# Sequence changes in a nanobody modelled against an S23 ribosomal protein

## The target and its binding site

The target was an S23 ribosomal protein from the PVC group of bacteria, and the binder was a nanobody. Every structure and every outcome described here was computed; the binding effects are plausible, but they remain predictions and not measurements.

Target sequence: MTQGYRQLEVWKQGKQIAVQIYRITNGPPWDRDWGLRDQVRRAAVSIPSNIGEGDARGSNRDSIRFFRIALGSLAELETQLEIAQEIGYLPPDQLRQLAVDLQLLGARLGALIRSRSDT

Starting nanobody sequence: EVQLQASGGGLVQPGGSLRLSCAASGIIARFFGISWYRQAPGKQREVVATILKSGRTIYQDSVEGRFTISRDMAKNTVYLQMNSLKPEDTAVYFCNAFDVSGGGAEYWGQGTQVTVSS

Residues are numbered sequentially along each chain as shown, not by an antibody scheme.

The modelled site was largely helical. Target residues L104, A107, A111 and L112 offered a mostly apolar surface, interrupted by the positively charged R108. Around it lay the acidic residues E9 and D55, and the basic residues K12, R96 and R116. In the starting model, binder residues F32, V47, T50, I58, F98 and V100 covered the apolar part, D61 formed a salt bridge with target R96, and E106 sat beside target E9 and K12. Each variant below was compared with the baseline, meaning the best-ranked design up to that point.

## The CDR3 arm near D55

The first variant combined V100A and G103R, both in CDR3. In terms of binding the target, the pair presumably made the binder superior to the baseline, and both changes were carried forward. V100 had packed against target A111, L112 and S115; A100 kept only the A111 packing, but its backbone hydrogen-bonded to S115. G103 had made only slight contact with L8, L112 and R116, whereas R103 formed a salt bridge with target D55 and hydrogen-bonded to the backbone of G4. The new charge pairing probably helped, although the two changes were not separated.

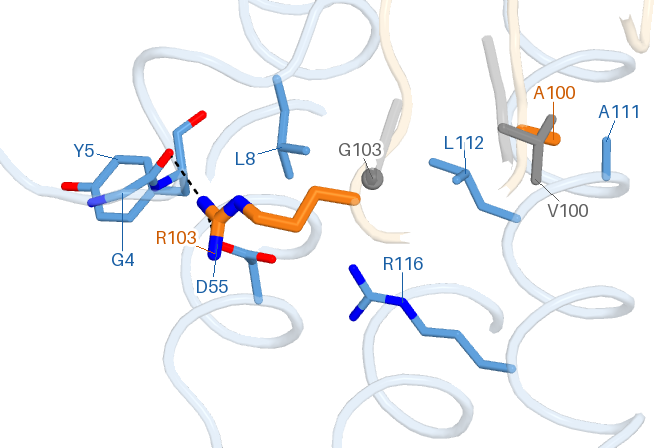
V100A and G103R, with the old side chains in gray, the new ones in orange and target residues in blue, including G4, D55, A111 and R116. Here and below, any dashes link polar atoms that lie close in one sampled model; some don't hold up in repeat predictions, and the text doesn't count them.

## CDR1 and CDR2 over L104, A107 and R108

The next variant joined G33S in CDR1 to L52F in CDR2. It may have rendered the binder, relative to the baseline, more potent at binding the target, as modelled, and it became the new baseline. G33 had no steady target contact, and S33 only grazed R108. L52 had brushed A107, while F52 packed against both L104 and A107. The larger aromatic side chain plausibly covered more of this apolar surface, though S33 may have contributed.

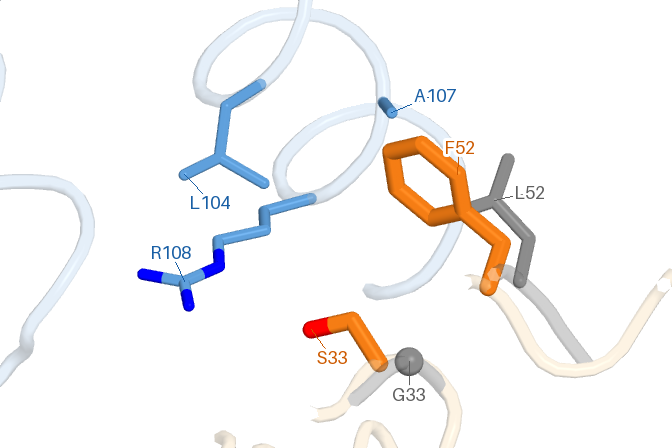
G33S and L52F, shown near target residues L104, A107 and R108.

R56K was a single change in CDR2. With it, the binder was predicted to bind the target about as tightly as before, so the baseline stood. R56 had only skimmed target Q103, and K56 had no steady contact. Both side chains are positively charged, and there was little interaction to lose.

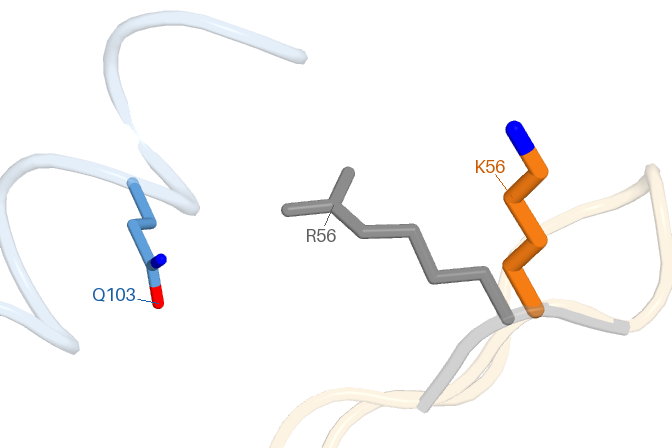
R56K, shown beside target residue Q103.

Another variant paired F32G in CDR1 with G102E in CDR3. I would call the pair a predicted loser for binding the target, and the baseline was kept. F32 had packed against A107, R108 and A111; G32, with no side chain, had no steady contact. The backbone hydrogen bond from G102 to target R116 also disappeared, as did those from binder Y37 to E9 and R108. E106 gained a salt bridge with R108, which evidently did not compensate. Loss of the aromatic ring is a likely contributor, but G102E clouds the attribution.

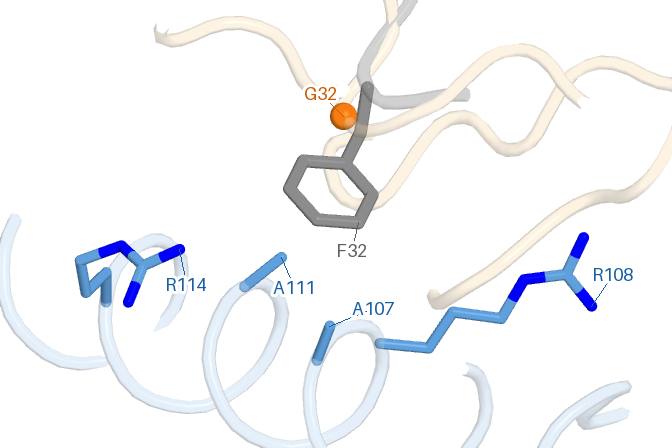
F32G, shown with target residues A107, R108, A111 and R114.

S33N and F52S were then tried together. Per the model, they probably impaired recognition of the target severely, and neither was retained. In the baseline, S33 lay lightly against R108 and F52 packed on L104 and A107; the variant could not be placed reliably, so its contacts are unknown. Replacing F52 with a small polar side chain would be expected to forfeit apolar packing, but the effect of S33N cannot be separated out.

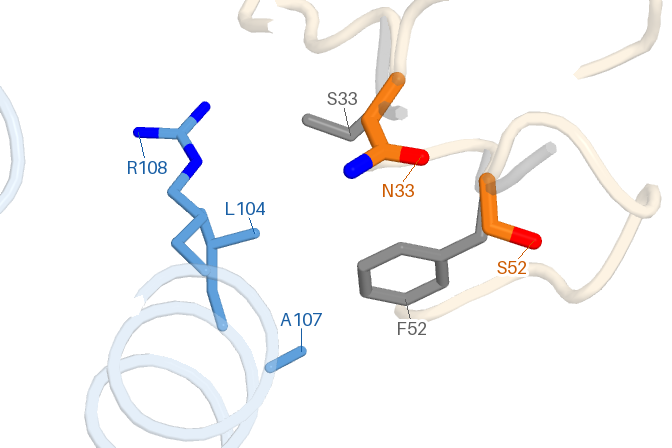
S33N and F52S laid onto the earlier design's pose, with target residues L104, A107 and R108.

The following variant carried F52R and G102F. In terms of binding the target, it was presumably far inferior to the baseline, which remained in place. F52 had packed on L104 and A107, and the backbone of G102 had hydrogen-bonded to R116. No dependable placement emerged for either new residue. A charged side chain at position 52 suits an apolar surface poorly, while the share due to G102F is unknown.

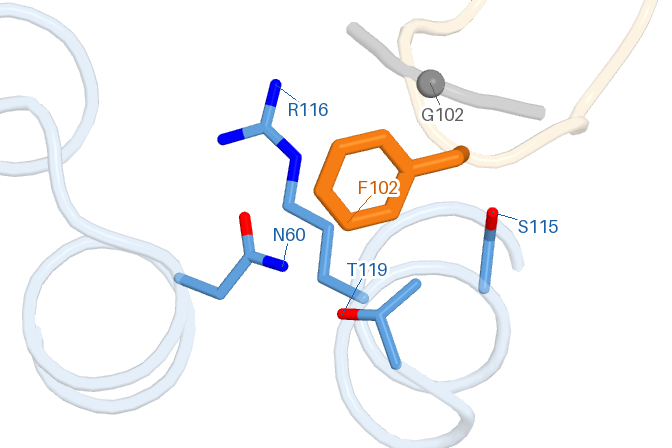
G102F laid onto the earlier design's pose, with target residues N60, S115, R116 and T119.

F32L was next combined with F52W. The pair may have rendered the binder, relative to the baseline, much less potent at binding the target, by prediction, and was not adopted. The two phenylalanines had together covered L104, A107, R108 and A111. The variant's own contacts could not be resolved. F32L removed an aromatic ring and F52W enlarged one, so the result does not show which change did the harm.

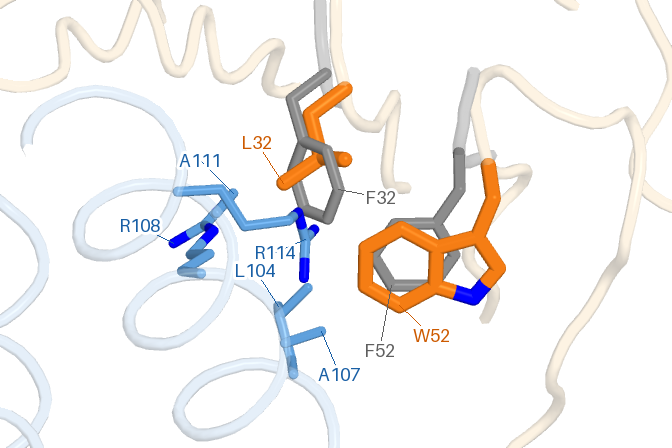
F32L and F52W, shown with target residues L104, A107, R108, A111 and R114.

F32R came with F98M in CDR3. With these changes, the binder appeared in the model to bind the target far less tightly, and the baseline was unchanged. F32 had packed on A107, R108 and A111, and F98 on R108 and L112; the replacements had no trustworthy pose. An arginine at position 32 would bring positive charge towards target R108, a plausible source of repulsion, but F98M also removed an aromatic ring.

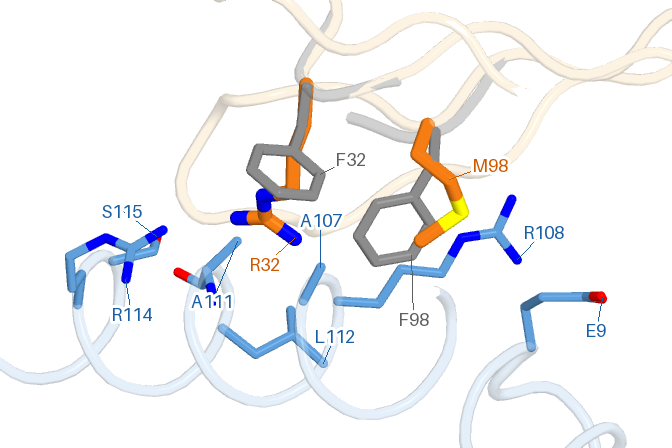
F32R and F98M laid onto the earlier design's pose, with target residues including A107, R108, A111 and L112.

## CDR2 and CDR3 across the helical surface

T50Y in CDR2 was tested with R103H in CDR3. I would call the pair a heavy predicted loser for binding the target, and it was set aside. T50 had packed on L104, while R103 had formed a salt bridge with D55 and a backbone hydrogen bond to R116. The new contacts could not be modelled with confidence. Histidine is less reliably charged than arginine, which may have weakened the pairing with D55, but the bulkier Y50 could equally have been responsible.

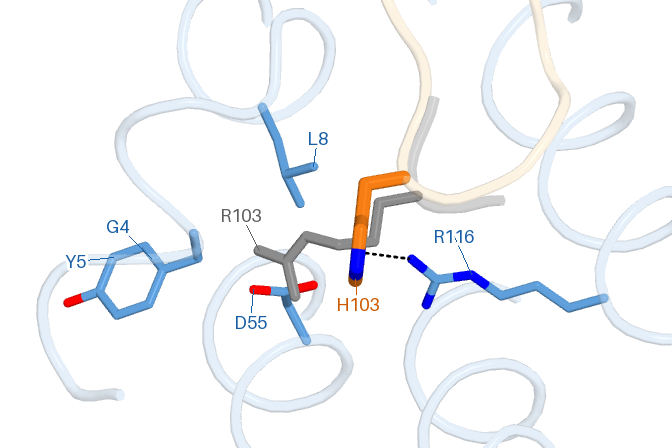
R103H, shown with target residues G4, Y5, L8, D55 and R116.

S33W and N96K formed the next variant. Per the model, they probably impaired recognition of the target badly, so the baseline held. S33 had lain close to R108, and N96 had hydrogen-bonded to that same arginine. The altered interface had no reliable pose. Lysine at position 96 would place like charge near R108, an unfavorable exchange in principle, although the much larger W33 is also a candidate.

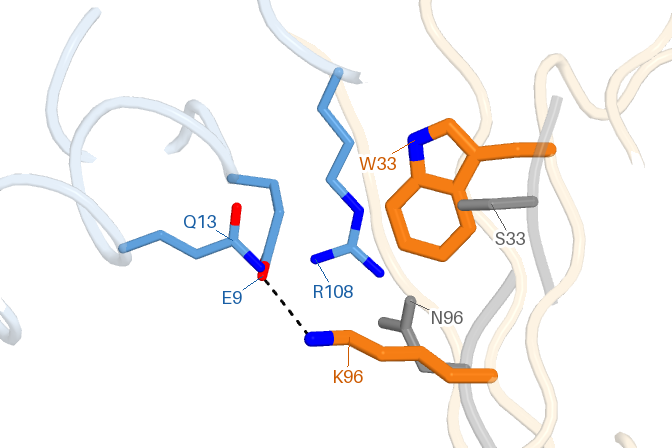
S33W and N96K, shown with target residues E9, Q13 and R108.

I58Y was then introduced with G102E. In terms of binding the target, the pair presumably made the binder far inferior to the baseline, and it was dropped. I58 had packed on L104; Y58 found no steady contact, and V47 and T50 lost their packing on L104 too. E102 merely grazed S115 in place of the G102 backbone hydrogen bond to R116. The larger, more polar tyrosine may have fitted poorly beside L104, but both changes accompanied losses.

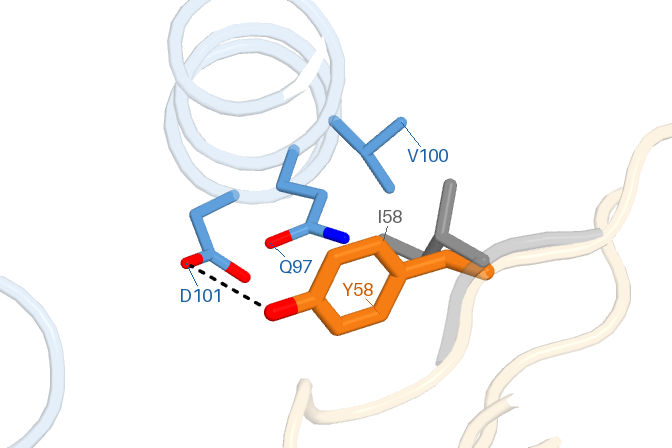
I58Y, with the old binder laid onto the new pose and target residues Q97, V100 and D101 drawn.

A100V and R103D revisited the CDR3 arm. The pair may have rendered the binder, relative to the baseline, less potent at binding the target, as computed, and was not carried forward. V100 packed on A111 and S115, but the A100 backbone hydrogen bond to S115 was gone. D103 formed a salt bridge with target R116, yet replaced R103's salt bridge to D55 with a clash of like charges. That reversal probably counted against the variant, with A100V an unresolved influence.

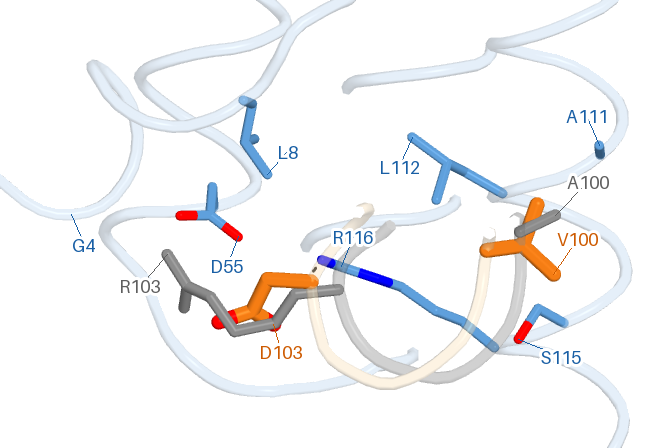
A100V and R103D, shown with target residues including D55, A111, S115 and R116.

F52R appeared again, this time with Y59F. With this pair, the binder was predicted to bind the target far less tightly, and the baseline stayed. F52 had packed on L104 and A107, whereas R52 only skimmed A107. Residue 59 touched V100 lightly both before and after. The contacts therefore point towards F52R, whose charge suits this apolar patch poorly, without proving that Y59F was harmless.

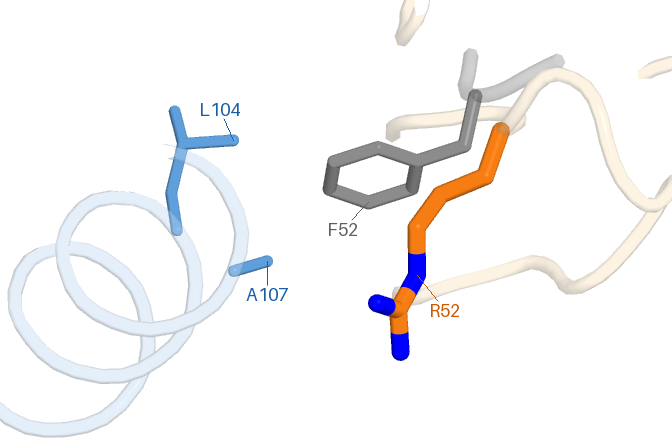
F52R, shown with target residues L104 and A107.

R103W was combined with G104Y. I would call this pair a severe predicted loser for binding the target, and the baseline persisted. R103 had bridged to D55, and G104 had made light contact with L8 and L112. Neither aromatic replacement could be positioned confidently. Tryptophan cannot supply the positive charge that paired with D55, but the added bulk of Y104 may also have mattered.

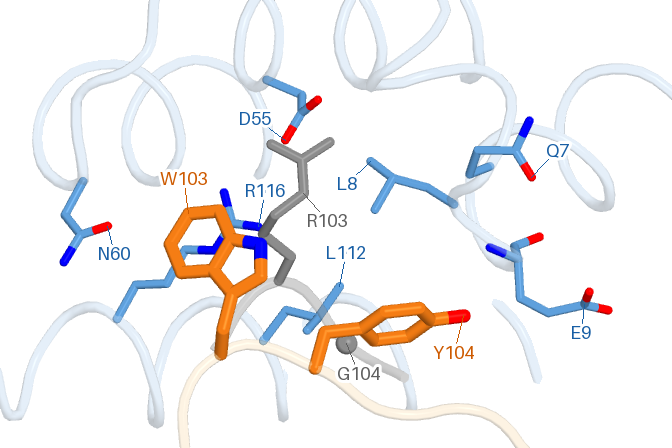
R103W and G104Y laid onto the earlier design's pose, with target residues including L8, D55, L112 and R116.

I58E was tried alongside G102S. Per the model, the pair probably impaired recognition of the target severely, and it was not kept. I58 had packed on L104, and G102 had contributed its backbone hydrogen bond to R116; the variant gave no firm contacts to compare. A negative charge is a poor substitute for an apolar side chain against leucine, though G102S prevents a clean assignment.

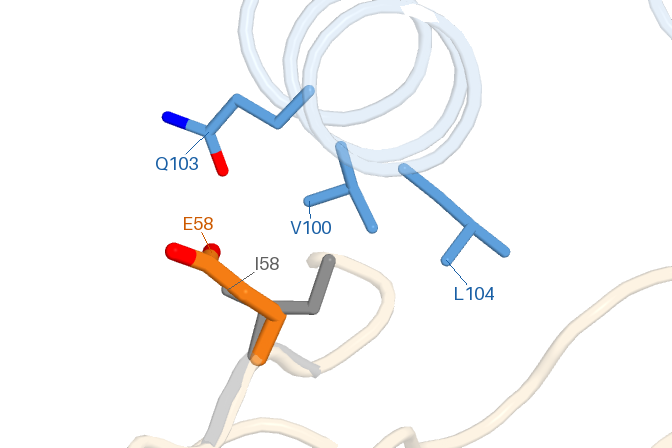
I58E laid onto the earlier design's pose, with target residues V100, Q103 and L104.

## CDR3 beside E9

E106D was a single change near the end of CDR3. In terms of binding the target, it presumably made the binder superior to the baseline, and D106 was carried forward. Both acids packed against target E9 despite their like charge. E106 also had a salt bridge with K12, a contact not seen in every baseline model, and D106 lacked it. The listed contacts do not explain the gain; the shorter side chain may simply have been better tolerated beside E9.

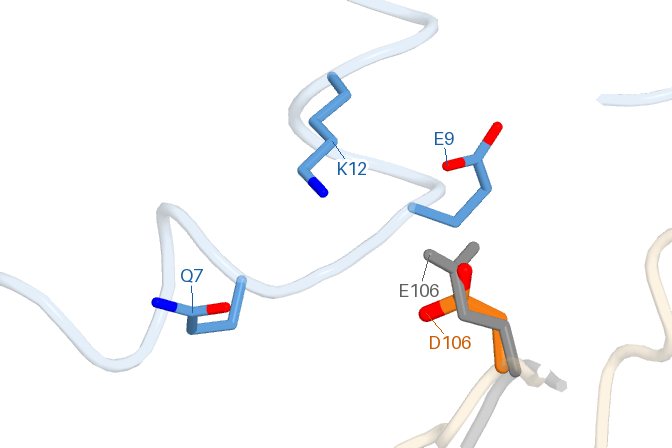
E106D, shown with target residues Q7, E9 and K12.

S101N was then paired with D106E, which restored the earlier glutamate. The pair may have rendered the binder, relative to the baseline, less potent at binding the target, according to the prediction, and D106 was retained. N101 brushed S115 just as S101 had, and E106 again packed beside E9. R103 gained a hydrogen bond to the backbone of G4, but S33 lost one to R108 and Q44 lost its packing on Q16. The outcome agrees with the preference for aspartate at 106, without excluding an effect of S101N.

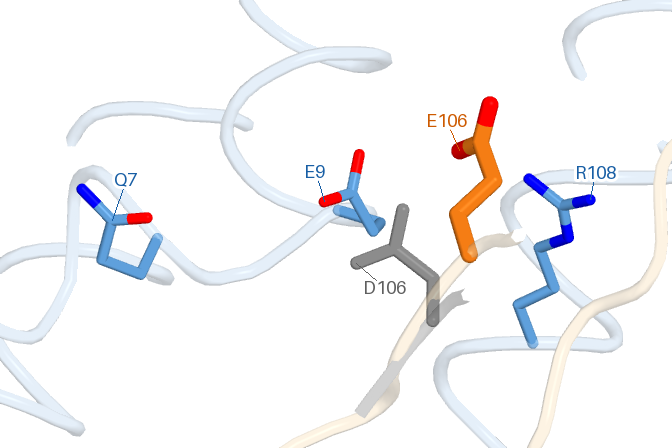
D106E, shown with target residues Q7, E9 and R108.

The best design overall therefore carried G33S, L52F, V100A, G103R and E106D. It was predicted to be far better than the starting nanobody, with moderate confidence in its modelled interface.

Best design sequence: EVQLQASGGGLVQPGGSLRLSCAASGIIARFFSISWYRQAPGKQREVVATIFKSGRTIYQDSVEGRFTISRDMAKNTVYLQMNSLKPEDTAVYFCNAFDASGRGADYWGQGTQVTVSS

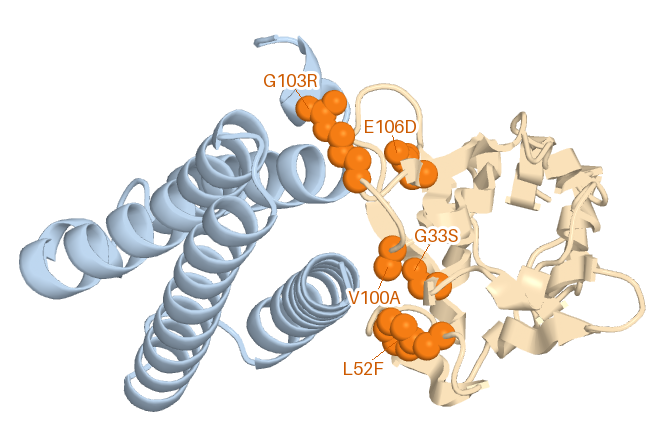
The whole final complex, with the target in pale blue, the binder in pale orange and the side chains that differ from the start as orange spheres.

## What this target wants from a binder

The predictions favor an apolar cover over target L104, A107 and A111. Phenylalanine at positions 32 and 52 served this role, and every replacement tried there ranked lower, though always alongside another change. Isoleucine at 58 and phenylalanine at 98 fitted the same pattern. Charge at 32, 52 or 58 is best avoided.

Near D55, position 103 favored arginine; histidine, aspartate and tryptophan all accompanied poorer predictions. Around target R108, small or neutral polar residues at 33 and 96 appeared suitable, and added positive charge there looks unwise. Glycine at 102 seems worth keeping for its backbone contact with R116, and alanine at 100 for its contact with S115, although neither position was tested alone.

The clearest single-change lessons were that lysine could replace arginine at 56 with little predicted effect, and that aspartate was preferred to glutamate at 106, for reasons the contacts leave open.